# Nanobody substitutions against a Eubacteriales response regulator

The target was a response regulator transcription factor from Eubacteriales, possibly a single domain of it.

Target sequence: MLKQRIKAVLRRTNLVDNELFVYEDITIDFNKMDVKKNGITIKLTAKEYRLLELLVKNSGQVLTRRTIPEKLWDTDGNFVDENALNVNIRRLRKKIEDDSKNPKYIITVFSIGYTWGKTS

Starting nanobody, numbered sequentially: QVQLQESGGGLVQAGGSLRLSCAASGSISSLNVVDWDRQAPGKQRELVATILKSGSTEYADSVKGRFTISRDNAKNTVYLQMNSLKPEDTAVYYCNADRFRGGLPGPEYWGQGTQVTVSS

All structures and binding effects here were model predictions, and experiments might show something different.

## p.Asp35Glu

We began with p.Asp35Glu in CDR1, and predicted affinity was much lower. Aspartate had formed salt bridges with the target's helical residues Arg90 and Lys94, whereas glutamate yielded no reliable complex. Since the charge was unchanged, side-chain length probably mattered.

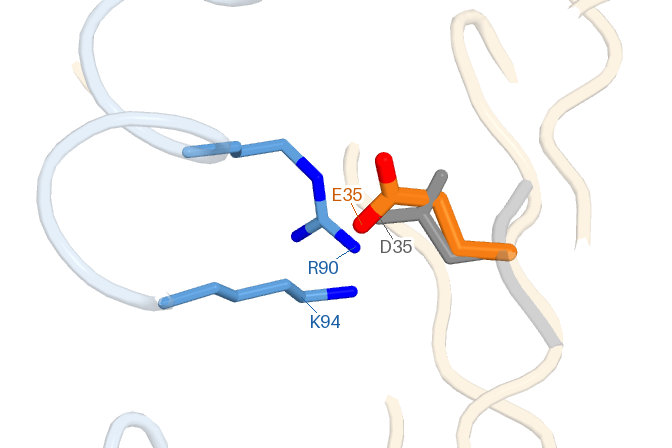
p.Asp35Glu overlaid on the earlier pose, with the old side chain gray, the new one orange, and target Arg90 and Lys94 blue. These views use one predicted model apiece and draw its polar contacts as dashes; the discussion ignores those that don't recur across predictions.

## p.Leu52Tyr

In CDR2, p.Leu52Tyr was expected to help. Leucine had only grazed the target's Val87, while tyrosine packed against it and hydrogen-bonded to Arg91. The broad ring plausibly covered this hydrophobic spot better. Elsewhere, binder Phe100 traded target Glu82 for Asn86 and Val87, and binder Asn32 left Asn83. This variant became the working design.

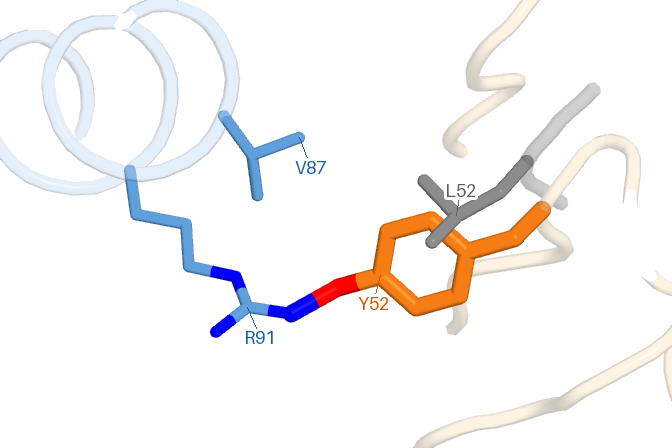
p.Leu52Tyr beside target Val87 and Arg91.

## p.Pro105Val

With p.Pro105Val in CDR3, the nanobody was far less likely to bind, by the model. Proline had rested against the target's strand residues Thr108, Ile112, Gly113 and Tyr114. Valine left the model without a trustworthy pose, so no new contacts could explain the drop. We kept proline.

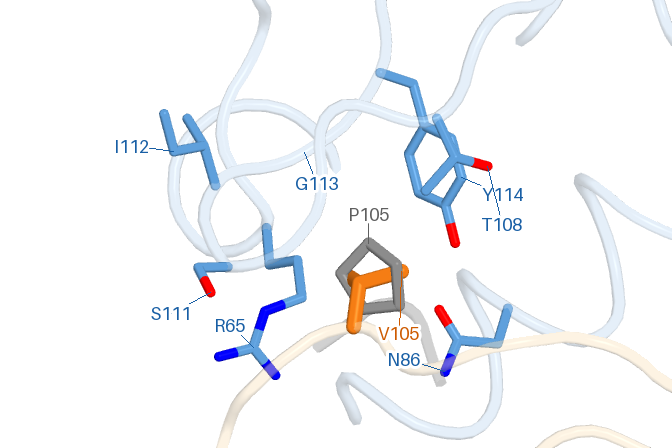
p.Pro105Val with target Arg65, Asn86, Thr108 and Ser111 through Tyr114.

## p.Glu108Asp

The CDR3 substitution p.Glu108Asp was expected to hurt. Glutamate had formed a salt bridge with target Arg93, and the shorter aspartate paired with Arg90 instead. Meanwhile, binder Tyr52 lost its hold on Val87 and Arg91, so the cost may have arisen partly elsewhere in the interface. Glutamate stayed.

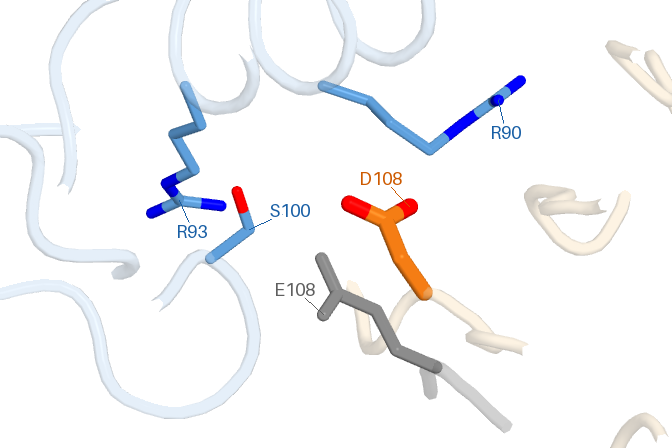
p.Glu108Asp near target Arg90, Arg93 and Ser100.

## p.Asp98Trp

Predicted affinity fell sharply with p.Asp98Trp, also in CDR3. Aspartate had lain against target Arg90 and formed a salt bridge with it, but tryptophan gave no convincing complex. Its bulky ring system probably found too little room against the helix.

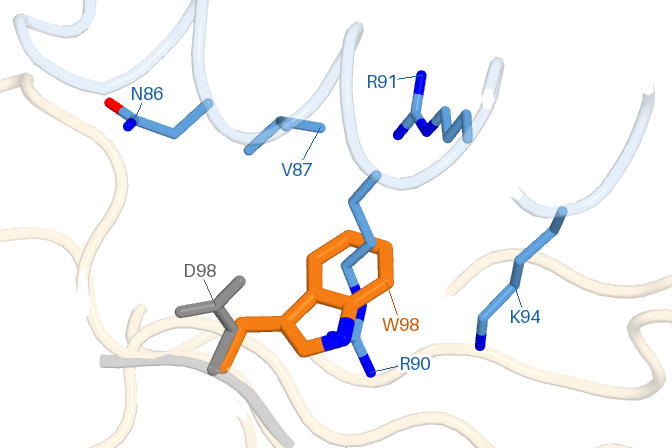
p.Asp98Trp overlaid on the earlier pose, with target Asn86, Val87, Arg90, Arg91 and Lys94.

## p.Asp35Val

Back in CDR1, the p.Asp35Val variant was predicted to bind more weakly. The salt bridges to target Arg90 and Lys94 disappeared, valine merely brushed Arg91, and the nanobody docked differently. Together with the glutamate result, this suggested that the position needed both a negative charge and a short reach. We retained aspartate.

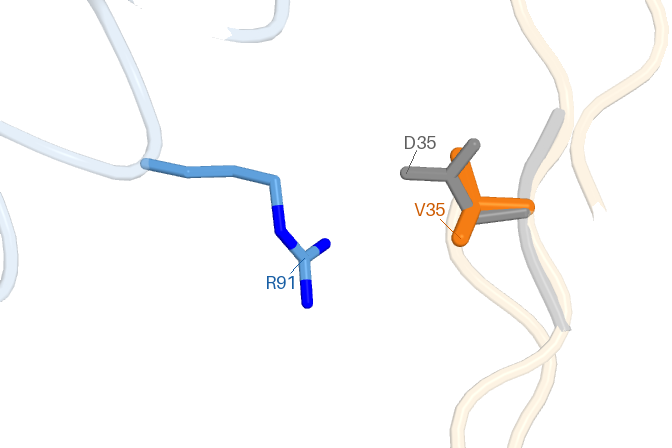
p.Asp35Val near target Arg91, with the old binder overlaid on the new pose.

## p.Asp98Gly

Predicted affinity was higher with p.Asp98Gly in CDR3. Glycine gave up aspartate's packing and salt bridge with target Arg90, but the neighbors stepped in: binder Phe100 packed against that arginine, and binder Glu108 switched its salt bridge there from Arg93. Space at this position was apparently worth more than a charge pair. The working design now carried Tyr52 and Gly98.

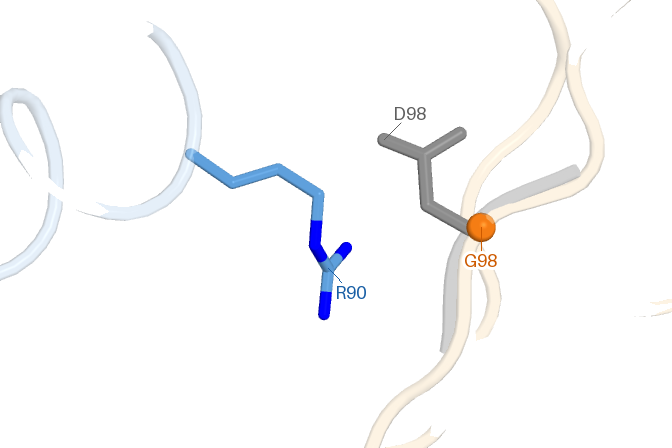
p.Asp98Gly beside target Arg90.

## p.Arg101Asn

Further along CDR3, p.Arg101Asn left predicted affinity essentially unchanged. Arginine had hydrogen-bonded to Ser111 in a target loop, while asparagine made no lasting contact. That bond therefore seemed to contribute little. With nothing gained, the working design kept arginine.

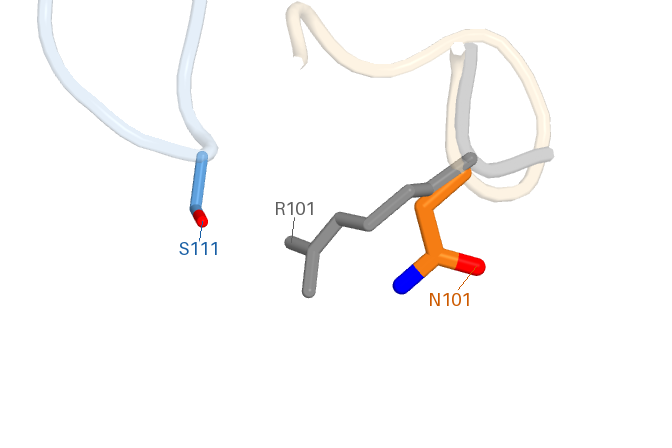
p.Arg101Asn near target Ser111.

## p.Ala97Leu

Near the start of CDR3, p.Ala97Leu was expected to hurt badly. Alanine had made only glancing contact with target Arg90, yet leucine left no dependable pose. So little contact could hardly explain the loss, and the larger side chain may instead have disturbed the base of the loop.

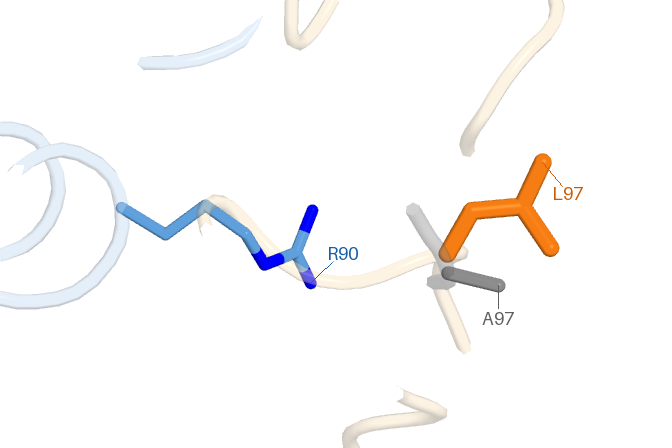
p.Ala97Leu overlaid on the earlier pose, near target Arg90.

## p.Ala97Gln

At the same position, p.Ala97Gln made the nanobody much less likely to bind, by the model. Alanine's light touch on target Arg90 again gave way to an unsettled complex. Polar and hydrophobic replacements had fared alike, which pointed to size as the likely problem. Alanine remained.

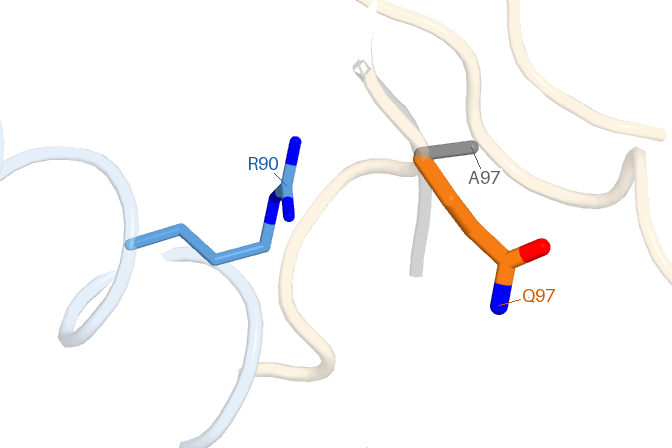
p.Ala97Gln overlaid on the earlier pose, near target Arg90.

## p.Gly98Tyr

The CDR3 variant p.Gly98Tyr was predicted to bind far more weakly. Where glycine had hardly met target Arg90, tyrosine packed against both it and Val87. However, the pose shifted, binder Val33 and Phe100 lost their packing on Arg90, and binder Leu104 lost its backbone hydrogen bond to Asn86. As with tryptophan, bulk here seemed to disrupt the fit, and we kept glycine.

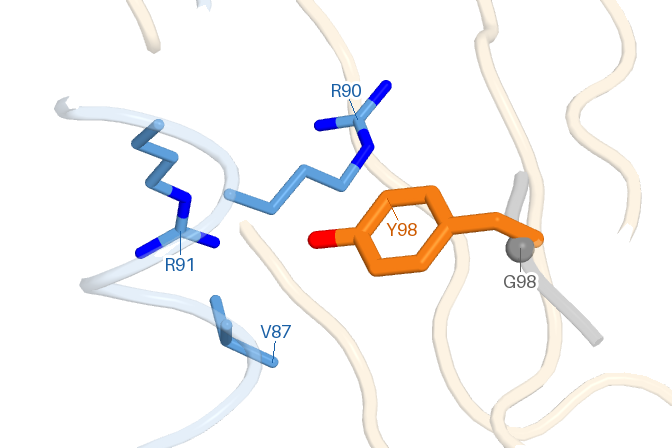
p.Gly98Tyr with target Val87, Arg90 and Arg91, the old binder overlaid on the new pose.

## p.Phe100Leu

With p.Phe100Leu in CDR3, predicted affinity dropped steeply. Phenylalanine had lain along the target helix, against Asn83, Asn86 and Arg90, whereas leucine produced no credible docking. Hydrophobicity alone appeared insufficient, perhaps because a flat ring suited the planar amide and guanidinium groups there. Phenylalanine stayed.

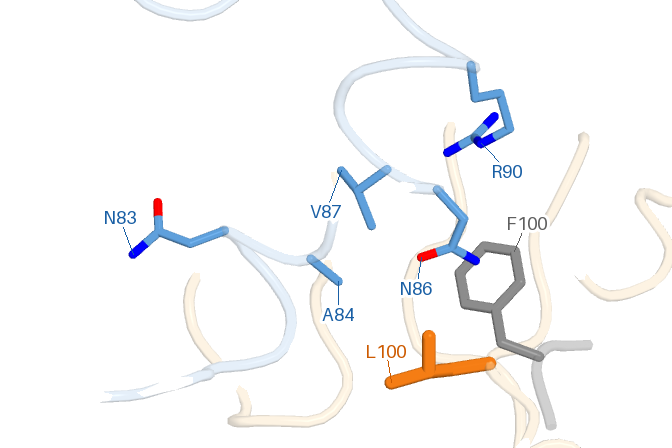
p.Phe100Leu with target Asn83, Ala84, Asn86, Val87 and Arg90.

## p.Thr50Gly

In CDR2, p.Thr50Gly was expected to hurt considerably. Threonine had hydrogen-bonded to target Arg91, which glycine scarcely reached. Binder Glu58 gained a salt bridge to that arginine, but framework Trp110 lost its packing on target Ser100. The missing hydroxyl and a looser backbone may both have contributed, and we retained threonine.

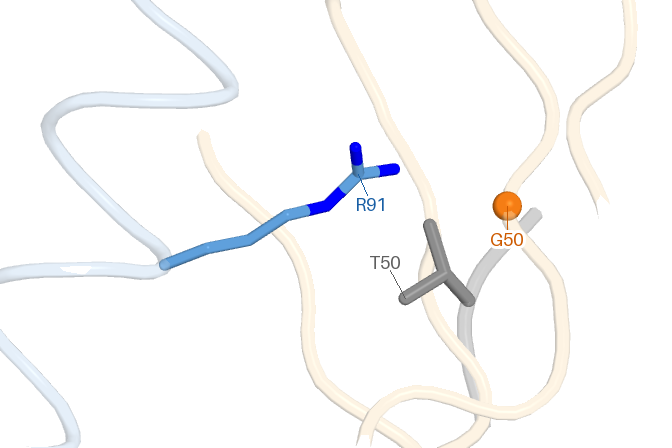
p.Thr50Gly beside target Arg91.

## p.Gly102Pro

The model rated the CDR3 variant p.Gly102Pro far less likely to bind. Glycine had only skimmed target Arg65 and Glu82, and with proline no reliable pose emerged. Those faint contacts explained little. Proline's ring restricts the backbone and may have prevented a turn that glycine allowed, so glycine stayed.

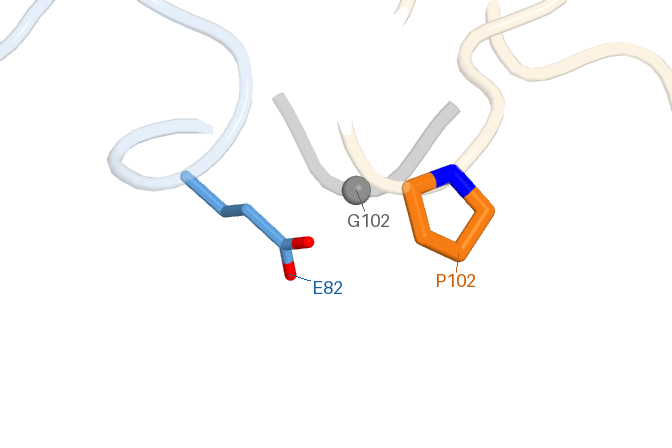
p.Gly102Pro overlaid on the earlier pose, near target Glu82.

## p.Pro105Ala

Predicted affinity was lower with p.Pro105Ala in CDR3. Proline had packed against target Thr108, Ile112, Gly113 and Tyr114. Alanine packed against Asn86 and Tyr114 and made backbone hydrogen bonds to both and to Thr108. Elsewhere, binder Asp37 lost its packing on Lys94, as did Phe100 on Arg90. A methyl group perhaps buried too little surface to compensate, and we kept proline.

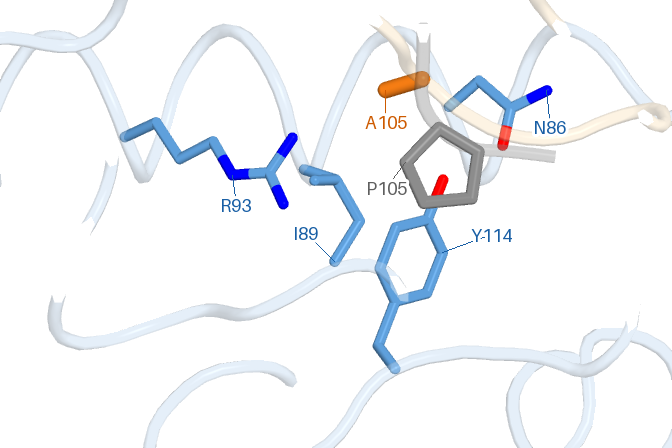
p.Pro105Ala with target Asn86, Ile89, Arg93 and Tyr114, the old binder overlaid on the new pose.

## p.Tyr52Phe

In CDR2, p.Tyr52Phe was expected neither to help nor to hurt. Phenylalanine preserved the packing on target Val87 but lost the hydrogen bond to Arg91, whose salt-bridge partner changed from binder Asp35 to Glu58. The ring, rather than the hydroxyl, therefore seemed to account for tyrosine's earlier benefit. The working design kept tyrosine.

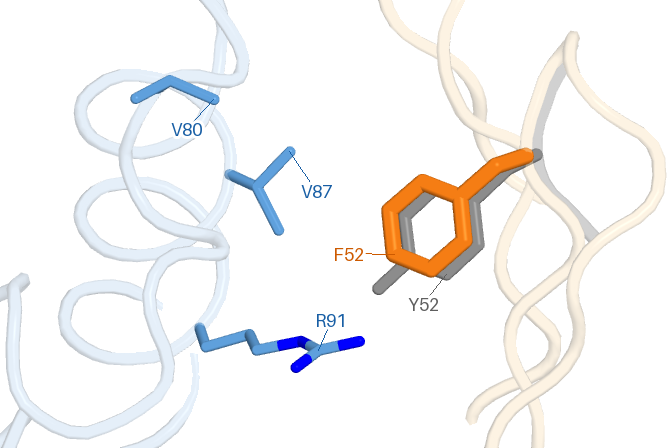
p.Tyr52Phe with target Val80, Val87 and Arg91.

## p.Pro105Val

Made in the working design carrying Gly98, the CDR3 variant p.Pro105Val was predicted to bind more tightly. Proline's packing on target Thr108, Ile112, Gly113 and Tyr114 gave way to valine's packing on the helical residues Asn86, Ile89 and Arg90, with backbone hydrogen bonds to Thr108 and Tyr114. Binder Leu104 gained contact with Arg65, although Phe100 lost its packing on Arg90.

Alanine had made similar backbone bonds without packing on Ile89 or Arg90, so valine's branched side chain probably made the difference. The earlier valine variant, with much lower predicted affinity, differed only in having Asp98. Glycine there may have given the loop room to rearrange. We carried valine forward.

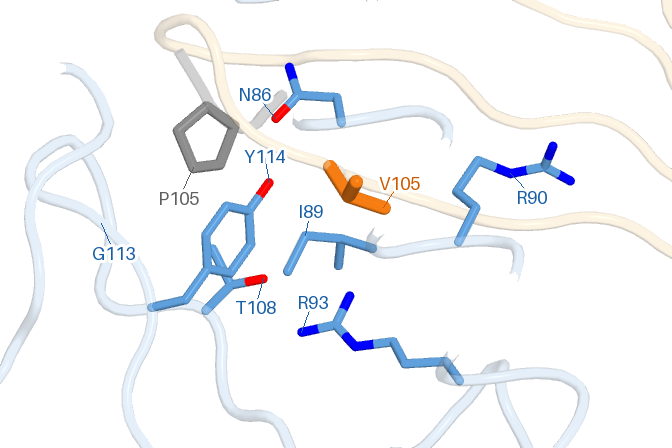
p.Pro105Val with target Asn86, Ile89, Arg90, Arg93, Thr108, Gly113 and Tyr114.

## The resulting design

The best design combined p.Leu52Tyr, p.Asp98Gly and p.Pro105Val. Its predicted affinity was far higher than that of the starting nanobody, and its interface was modelled with confidence.

Final sequence: QVQLQESGGGLVQAGGSLRLSCAASGSISSLNVVDWDRQAPGKQRELVATIYKSGSTEYADSVKGRFTISRDNAKNTVYLQMNSLKPEDTAVYYCNAGRFRGGLVGPEYWGQGTQVTVSS

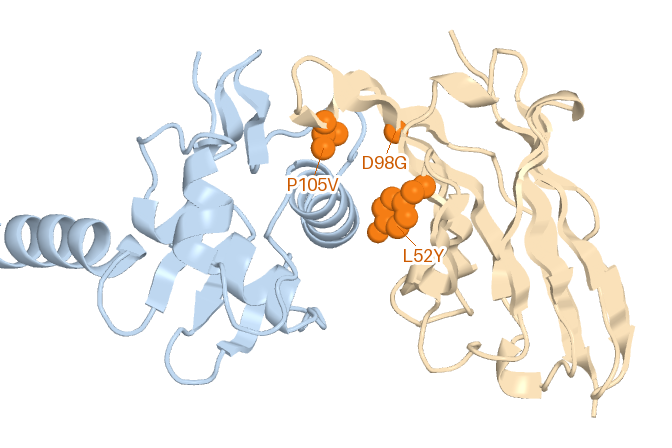
The whole final complex, with the target pale blue, the binder pale orange, and side chains that differ from the start as orange spheres.

## What the predictions favored

The interface centered on the target's basic helix face, and the predictions favored acidic and polar partners for it. Binder Asp35 paired with Arg90 and Lys94, where neither a longer acid nor valine served as well. Asp37 also paired with Lys94, Glu58 with Arg91, and Glu108 with Arg90. Thr50 hydrogen-bonded to Arg91, and Asn96 to Arg90 and Lys94.

Around these charges, the model preferred an aromatic ring at binder position 52 to cover target Val87, and phenylalanine at 100 against Asn83 and Asn86. Binder Val105 packed against target Ile89, while Leu104 covered the strand patch that Pro105 had once occupied.

The changes to avoid were bulk at binder positions 97 and 98, proline at 102, and trimming Thr50, Phe100 or Glu108. Above all, the predictions favored a CDR3 with room to settle: glycine at 98, and valine at 105 only once that glycine was in place.